# Shaping a minibinder against ribosomal protein L22

The starting design is a 67-residue minibinder that rests two helices and a strand against 50S ribosomal protein L22 from Candidatus Tremblaya phenacola. All structures and outcomes described here come from computation, and none has been measured.

Target sequence: MNTKVIYRCIQMSAQKVRSLSRGLNNVSASKATDILSFHKRKAACLLKRLIQSAVQNIVYIHSTNVTNLKIKAINVDKASSRLKPSPRAKGRVNYLEKQSCHVSIIIEVS

Starting design: QHHEEKRINAEFFKLFELAMTKGGKEKPELLKKLSELAKKSDNDYYKQALENIEYFLKLGIEIEIEQ

Predicted structure:
Amino acid sequence: MNTKVIYRCIQMSAQKVRSLSRGLNNVSASKATDILSFHKRKAACLLKRLIQSAVQNIVYIHSTNVTNLKIKAINVDKASSRLKPSPRAKGRVNYLEKQSCHVSIIIEVS
Amino acid sequence: QHHEEKRINAEFFKLFELAMTKGGKEKPELLKKLSELAKKSDNDYYKQALENIEYFLKLGIEIEIEQ
């Protein structure tokens, strides 16, 4: 049985999250947390927190134990970019793209 | 004691779900209630759950659960 937890409006580029997520398919929730704990990058800390929160919700919903949870897949979608004005010479304004993403964690419950 | 722990667990995660729901503005009152429940238990699991909620709400992250 699969439960999908969707996190929207994450201020992180999809590419950074995807690079970390590729190694987590079909890995137990506990092992995924351990793997991400060895990375010091901001995206790894973020993804670890997303997994921890998903696990906590599923343990409650299905009255199960964390040992019964396995990460089936992590899907990352690019979200709408926001533009931030950046003043430039000669009275022009440039815009900096602020990337965001949506992360879906699909957890298989035994 | 076992019945009290089960009751604390159920109430904690009911309030947790309300704090995390779509459209959601988690309210300081919900966080206060969650903190009070966590103090009644010496289980670090509740403390970690509170830290994660605060992190997501501070960042404006929206959460939806599908089954």
């Amino acid at each position: 049985m699969n439960t999908k937890v969707i996190y929207r409006c994450i201020q992180m580029s999809a590419q950074k999250v995807r690079s970390l997520s590729r190694g987590l398919n079909n890995v137990s929730a506990s092992k995924a947390t351990d793997i991400l704990s060895f990375h010091k990058r901001k995206a790894a800390c973020l993804l670890k927190r997303l997994i921890q929160s998903a696990v906590q919700n599923i343990v409650y919903i299905h009255s199960t134990n964390v040992t019964n949870l396995k990460i089936k897949a992590i899907n990352v979608d690019k979200a709408s970019s926001r533009l931030k004005p950046s003043p430039r010479a000669k009275g022009r304004v440039n815009y900096l793209e602020k990337q965001s993403c949506h992360v879906s964690i699909i957890i298989e419950v035994s | 004691q076992h019945h009290e722990e089960k009751r604390i667990n159920a109430e904690f995660f009911k309030l947790f779900e309300l704090a995390m729901t779509k459209g959601g503005k988690e309210k300081p009152e919900l966080l206060k209630k969650l903190s009070e429940l966590a103090k009644k238990s010496d289980n670090d699991y509740y403390k970690q759950a509170l830290e994660n909620i605060e992190y997501f709400l501070k960042l404006g992250i929206e959460i939806e659960i599908e089954q």

The binder's strand pairs with a target strand, its Glu62, Glu64 and Glu66 making backbone hydrogen bonds to the target's Arg8, Ile6 and Lys4. From the binder's third helix, Phe56 nestles among the target's Tyr7, Arg49, Leu50 and Ser53. From its first helix, Phe13 leans on the target's Tyr60. Each step makes one or more swaps in the running best, initially this design.

## Step 1: E66Q

The binder's Glu66 pairs with the backbone of target Lys4 and lies against target Ile6. E66Q gives essentially no change in predicted binding and is not kept. Gln66 preserves both contacts, which suggests that the charge matters little here, as expected for a bond made through the backbone.

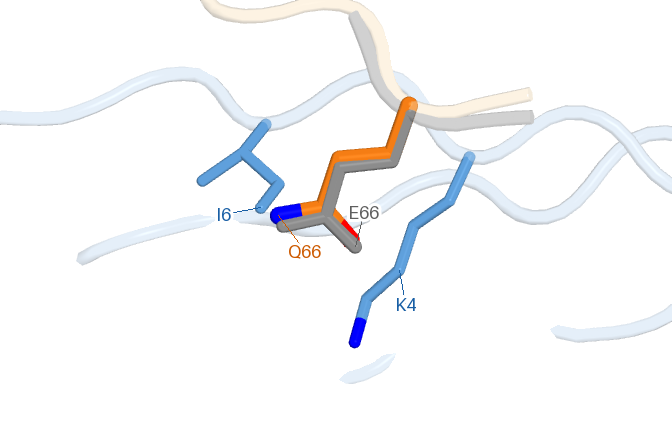
E66Q beside target Lys4 and Ile6, with the old side chain gray, the new one orange and target residues blue. Here and below, any dashes link polar atoms that lie close in one sampled model; the text follows the consensus of the predictions, so the two can differ.

## Step 2: K14R+Y45R+Q67N

In the binder, Lys14 has no lasting target contact, Tyr45 rests on target Gln56, and Gln67 grazes target Asn2, Thr3, Ile61 and His62. If these swaps are made, the binder is predicted to bind about equally well, so they are set aside. Arg14 brushes target Tyr60, Arg45 only skims target Gln56, and Asn67 behaves like its predecessor. Such light contacts probably contribute little.

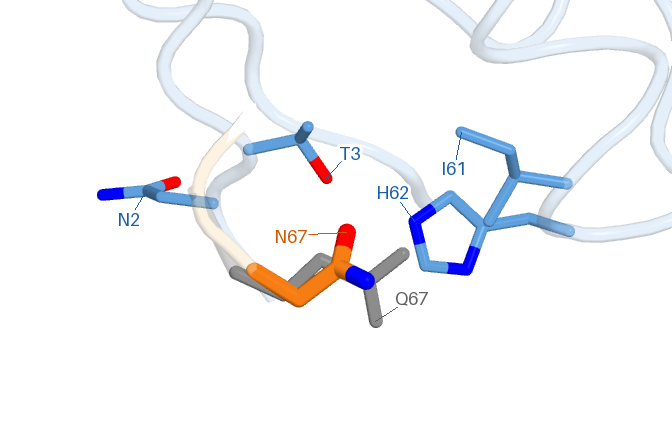
Q67N near target Asn2, Thr3, Ile61 and His62.

## Step 3: F13M

The binder's Phe13 sits against target Tyr60. Swapped into the running best, F13M hardly alters predicted binding and is not retained. Met13 touches target Tyr60 and Ile61, while binder Gln48 and Asn52 settle against target Gln56 and Ser53, respectively. A long hydrophobic side chain can apparently stand in for the ring.

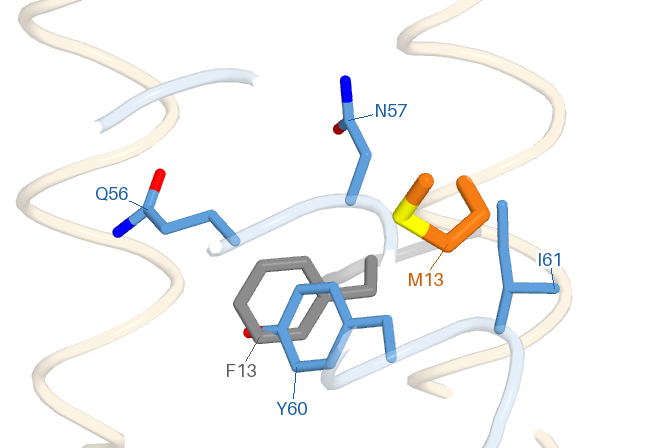
F13M with target Gln56, Asn57, Tyr60 and Ile61.

## Step 4: Y45L+Q48S+L59I

Binder Tyr45 rests on target Gln56, binder Gln48 grazes target Gln52 and Gln56, and binder Leu59 brushes target Cys9. If these swaps were made, predicted binding would be compromised, so the starting design stands. The variant cannot be placed reliably on the target, leaving no contacts to explain the loss or single out a swap.

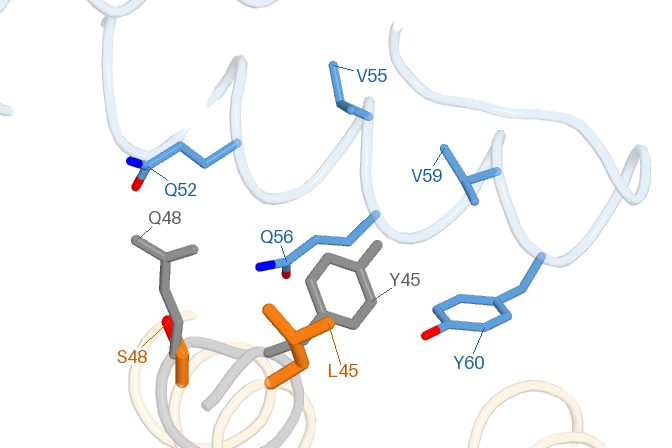
Y45L+Q48S near target Gln52, Val55, Gln56, Val59 and Tyr60.

## Step 5: I63W

Ile63, in the binder's strand, lies against target Tyr7. I63W gives a better predicted binder, which becomes the running best. Trp63 has the same partner, but its broad indole ring probably covers the tyrosine more fully than a small branched side chain can. As the only swap, it can take the credit.

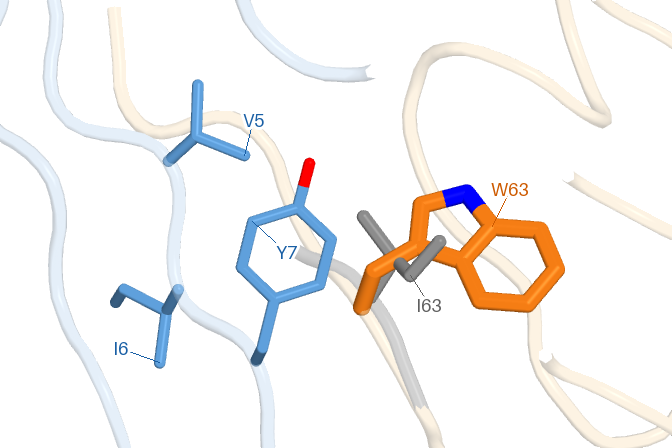
I63W beside target Val5, Ile6 and Tyr7.

## Step 6: Y46H

In the new running best, binder Tyr46 touches target Tyr60. If Y46H is made, the binder is expected to bind about as well, and the tyrosine stays. The smaller, more polar His46 makes no persistent target contact, so the lost interaction seems to be worth little in this design.

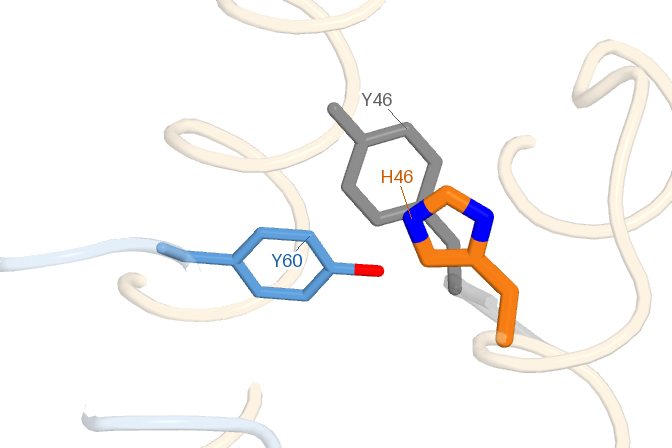
Y46H with target Tyr60.

## Step 7: E17F+E62M+E66R

Binder Glu17 lies against target Tyr60. Binder Glu62 and Glu66 pair with the backbone of target Arg8 and Lys4, and Glu66 also touches the target's Lys4 and Ile6 side chains. Swapped into the running best, this set leaves predicted binding much the same and is dropped.

Phe17 reaches target Tyr60 and Ile61, Met62 leans on target Arg8, and Arg66 gives up its side-chain contact with target Lys4. The strand pairing survives. Added hydrophobic contact brings no net benefit, though gains and losses could be cancelling.

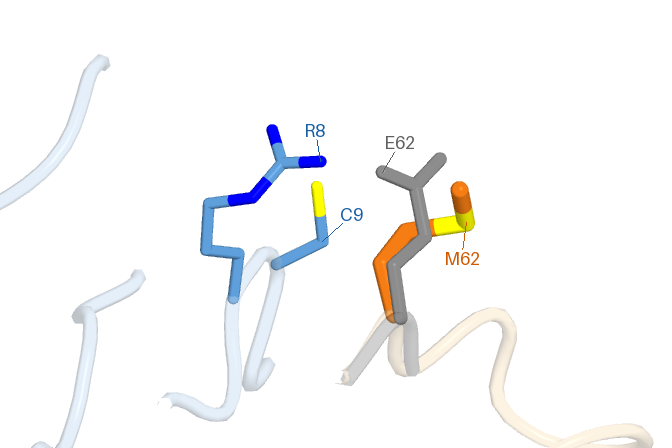
E62M beside target Arg8 and Cys9.

## Step 8: M20E+N52I+E66Q

Binder Met20 touches target Asn57 and makes a backbone hydrogen bond to it. Binder Asn52 hydrogen-bonds to target Arg49 and Gln56, and binder Glu66 pairs with target Lys4. If these swaps were made, predicted binding would be severely compromised, so none is kept.

No dependable bound arrangement emerges. E66Q was harmless in step 1, so suspicion falls on the other two: Glu20 brings charge to a hydrophobic position, and Ile52 cannot form side-chain hydrogen bonds. Their effects cannot be separated.

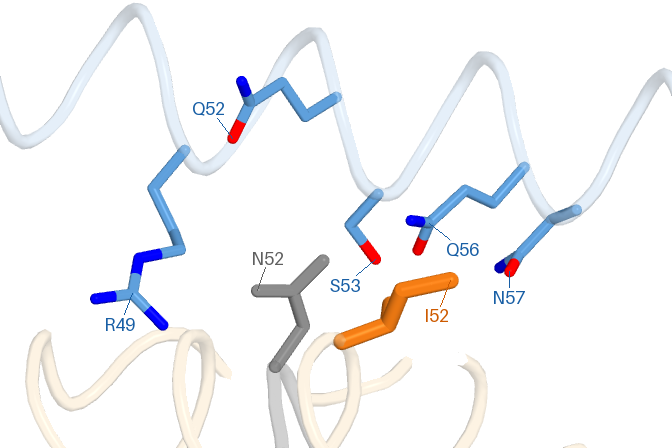
N52I, with the variant laid onto the earlier design's pose, near target Arg49, Gln52, Ser53, Gln56 and Asn57.

## Step 9: Q48A

The binder's Gln48 only grazes target Gln56. Q48A gives about the same predicted binding and is not adopted. Ala48 grazes the same residue, so the longer polar side chain appears dispensable at this stage.

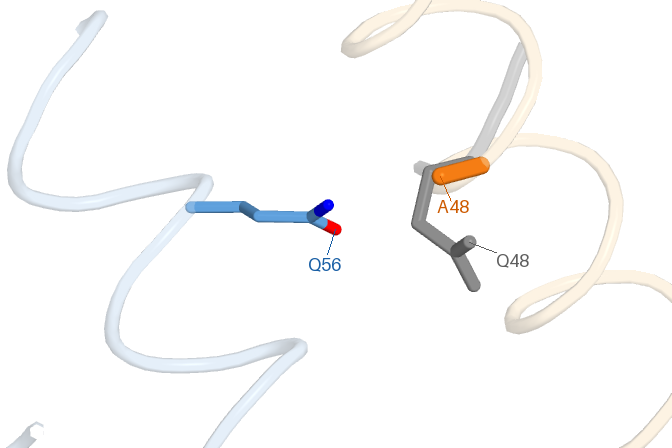
Q48A beside target Gln56.

## Step 10: N9A+E17Q+E51S

Binder Asn9 has no lasting target contact, binder Glu17 lies against target Tyr60, and binder Glu51 skims target Arg49. If these swaps are made, the binder is predicted to bind better, and all three are carried forward.

Ala9 brushes target Tyr60, Gln17 hydrogen-bonds to target Asn57, and Ser51 hydrogen-bonds to target Arg49. The binder's Ala10, Phe16 and Met20 also gain contact with the target's Tyr60, Ser53 and Tyr7, respectively. Well-placed neutral polar groups and a closer-fitting first helix may explain the gain, which belongs to the set.

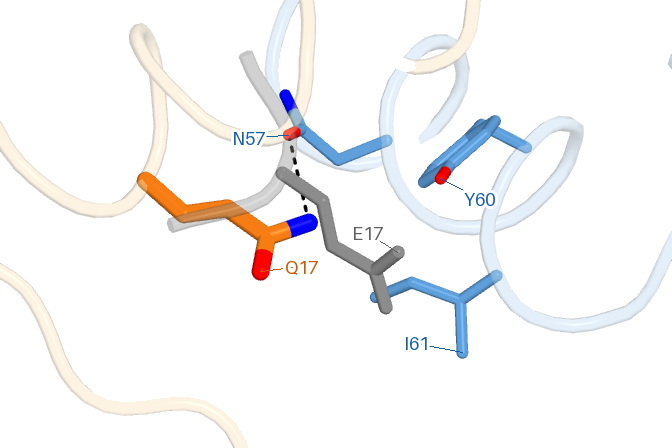
E17Q near target Asn57, Tyr60 and Ile61, with the old binder laid onto the new pose.

## Step 11: F12V+A49T+N52D

Binder Phe12 makes no consistent target contact, binder Ala49 brushes target Gln56, and binder Asn52 hydrogen-bonds to target Arg49 and Gln52. Swapped into the running best, this trio impairs predicted binding and is discarded.

Asp52 forms a salt bridge with target Arg49 and a hydrogen bond to target Ser53, Thr49 skims target Asn57, and Val12 stays clear. However, binder Ala10 loses target Tyr60, and binder Phe13 loses target Gln56 and Asn57. The new contacts may not repay this loosening of the first helix.

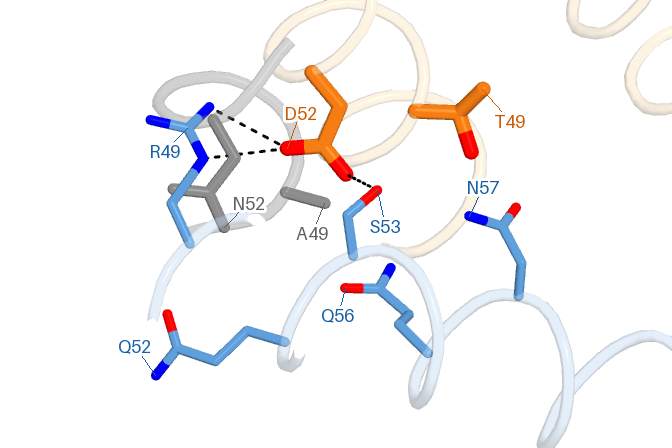
N52D+A49T among target Arg49, Gln52, Ser53, Gln56 and Asn57.

## Step 12: Y46H

Binder Tyr46 now has no persistent contact with the target. If Y46H were made in this design, predicted binding would be compromised, so the tyrosine again stays.

His46 does not engage the target either, yet binder Ala10 and Phe13 lose the same contacts as in step 11, while binder Phe16, Met20 and Glu64 gain others. The effect is presumably indirect, and the contacts do not explain why the swap was tolerated in step 6.

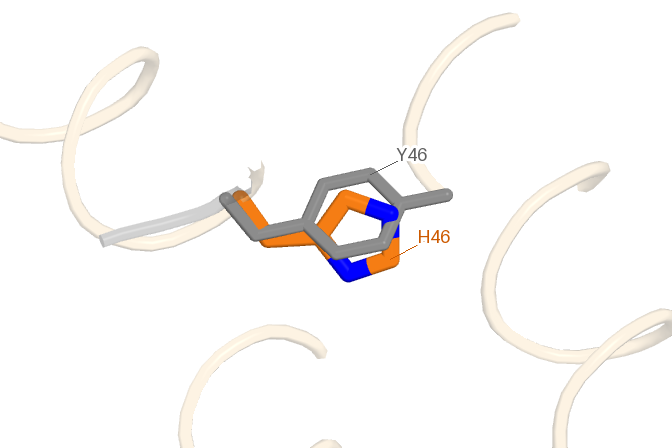
Y46H, with no target residue close enough to be drawn.

## Step 13: F12V+Y55F+L59Q

Binder Phe12 remains clear of the target, binder Tyr55 leans on target Arg49, and binder Leu59 brushes target Cys9. F12V+Y55F+L59Q gives a better predicted binder and becomes the running best.

Val12 rests on target Gln56, Phe55 touches target Leu46 as well as Arg49, and Gln59 grazes target Cys9 and Gln11. Binder Phe13 and Ile65 gain target Ile61 and Asn57, respectively, although binder Gln17 loses its hydrogen bond. A ring without a hydroxyl may suit the leucine better, but no swap is isolated, and F12V also appeared in the unfavorable step 11.

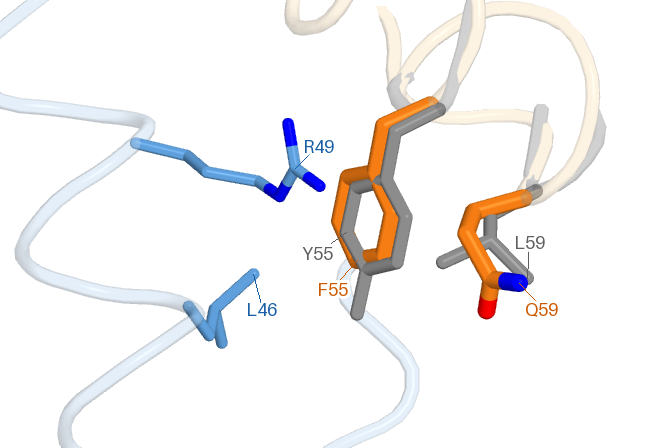
Y55F+L59Q with target Leu46 and Arg49.

## Step 14: A9N+F13I+E62D

Binder Ala9 brushes target Tyr60, binder Phe13 spans target Asn57, Tyr60 and Ile61, and binder Glu62 pairs with target Arg8. If these swaps are made, the binder is predicted to bind far worse, so they are rejected.

Asp62 keeps the backbone bond, but Asn9 drifts clear and Ile13 retains only target Tyr60. The binder's Ala10 loses that tyrosine, and its Tyr45 and Ser51 lose hydrogen bonds. Isoleucine's shorter reach is a plausible contributor, though the other swaps may share the blame.

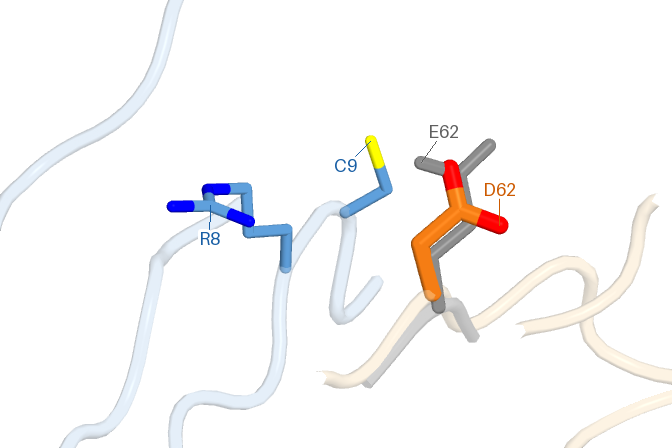
E62D beside target Arg8 and Cys9.

## Step 15: F13G

Binder Phe13 again starts against target Asn57, Tyr60 and Ile61. Swapped into the running best, F13G impairs predicted binding and is not kept. Gly13 merely skims target Asn57 and Tyr60, and binder Tyr45 loses its backbone bond to target Gln56. Glycine probably leaves a gap that phenylalanine or methionine can fill, and it also tends to destabilize helices.

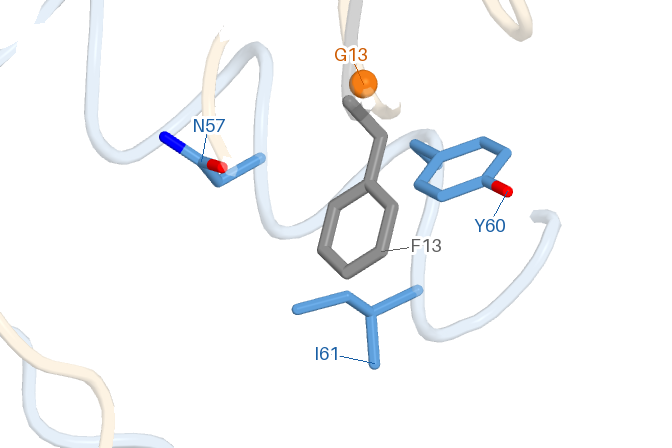
F13G facing target Asn57, Tyr60 and Ile61.

## Step 16: F16M+F56I+W63I

Binder Phe16 covers target Ser53, Gln56 and Asn57. Binder Phe56 sits among target Tyr7, Arg49, Leu50 and Ser53, and binder Trp63 lies on target Tyr7. If these swaps were made, predicted binding would be badly compromised, so the rings stay.

Met16 keeps only target Asn57, Ile56 keeps only target Tyr7 and Leu50, and Ile63 still touches that tyrosine. The smaller side chains probably cover too little surface. W63I undoes the gain of step 5, but each swap's share of this loss is unknown.

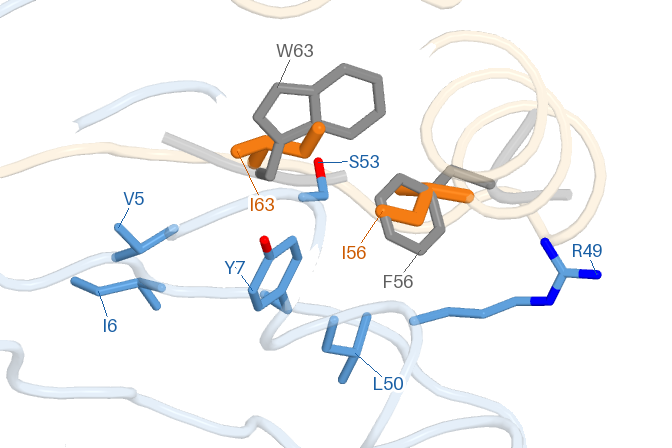
F56I+W63I with target Val5, Ile6, Tyr7, Arg49, Leu50 and Ser53.

## Step 17: A49T

The binder's Ala49 lightly touches target Gln56. A49T gives a worse predicted binder and is not kept. Thr49 presses against that glutamine and hydrogen-bonds to it, but binder Ala10, Phe16 and Tyr45 lose their respective links to target Tyr60, Ser53 and Gln56. The branched side chain may nudge the helices out of position, which could also contribute in step 11.

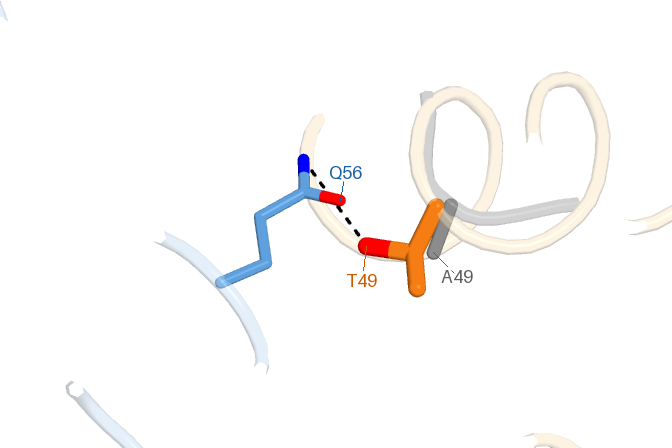
A49T beside target Gln56.

## What the target wants

The overall best is the design from step 13, carrying N9A+F12V+E17Q+E51S+Y55F+L59Q+I63W. It is predicted to bind far better than the start, with a confidently modelled interface.

Final design: QHHEEKRIAAEVFKLFQLAMTKGGKEKPELLKKLSELAKKSDNDYYKQALSNIEFFLKQGIEWEIEQ

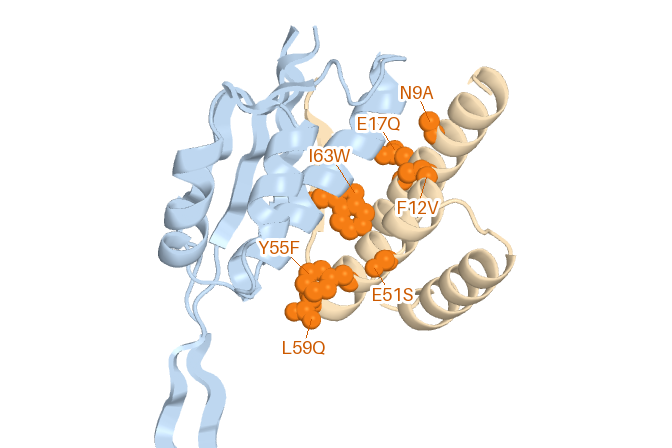
The whole final complex, with the target pale blue, the binder pale orange and side chains that differ from the start as orange spheres.

The predictions favor a binder strand paired with the target's Lys4, Ile6 and Arg8. Binder positions 62 and 66 bond through the backbone and tolerate some variety, while binder Glu64 adds a salt bridge to target Arg8. The best-isolated gain is tryptophan at binder position 63, which covers target Tyr7 together with binder Ile61 and Phe56.

Along the target helix, the predictions favor a long or aromatic hydrophobic side chain at binder position 13, facing target Tyr60 and Ile61. They also favor rings at binder positions 16, 55 and 56, and the neutral hydrogen-bonding Ser51 and Asn52 facing target Arg49, although these preferences rest on combined swaps.

They disfavor stripping the side chain from binder position 13, shrinking the interface rings together, and replacing binder Ala49 with threonine. Binder Met20, Tyr46 and Asn52 call for caution. A new hydrogen bond or salt bridge is a poor trade in these models when it loosens the binder's first helix from the target surface around Tyr60.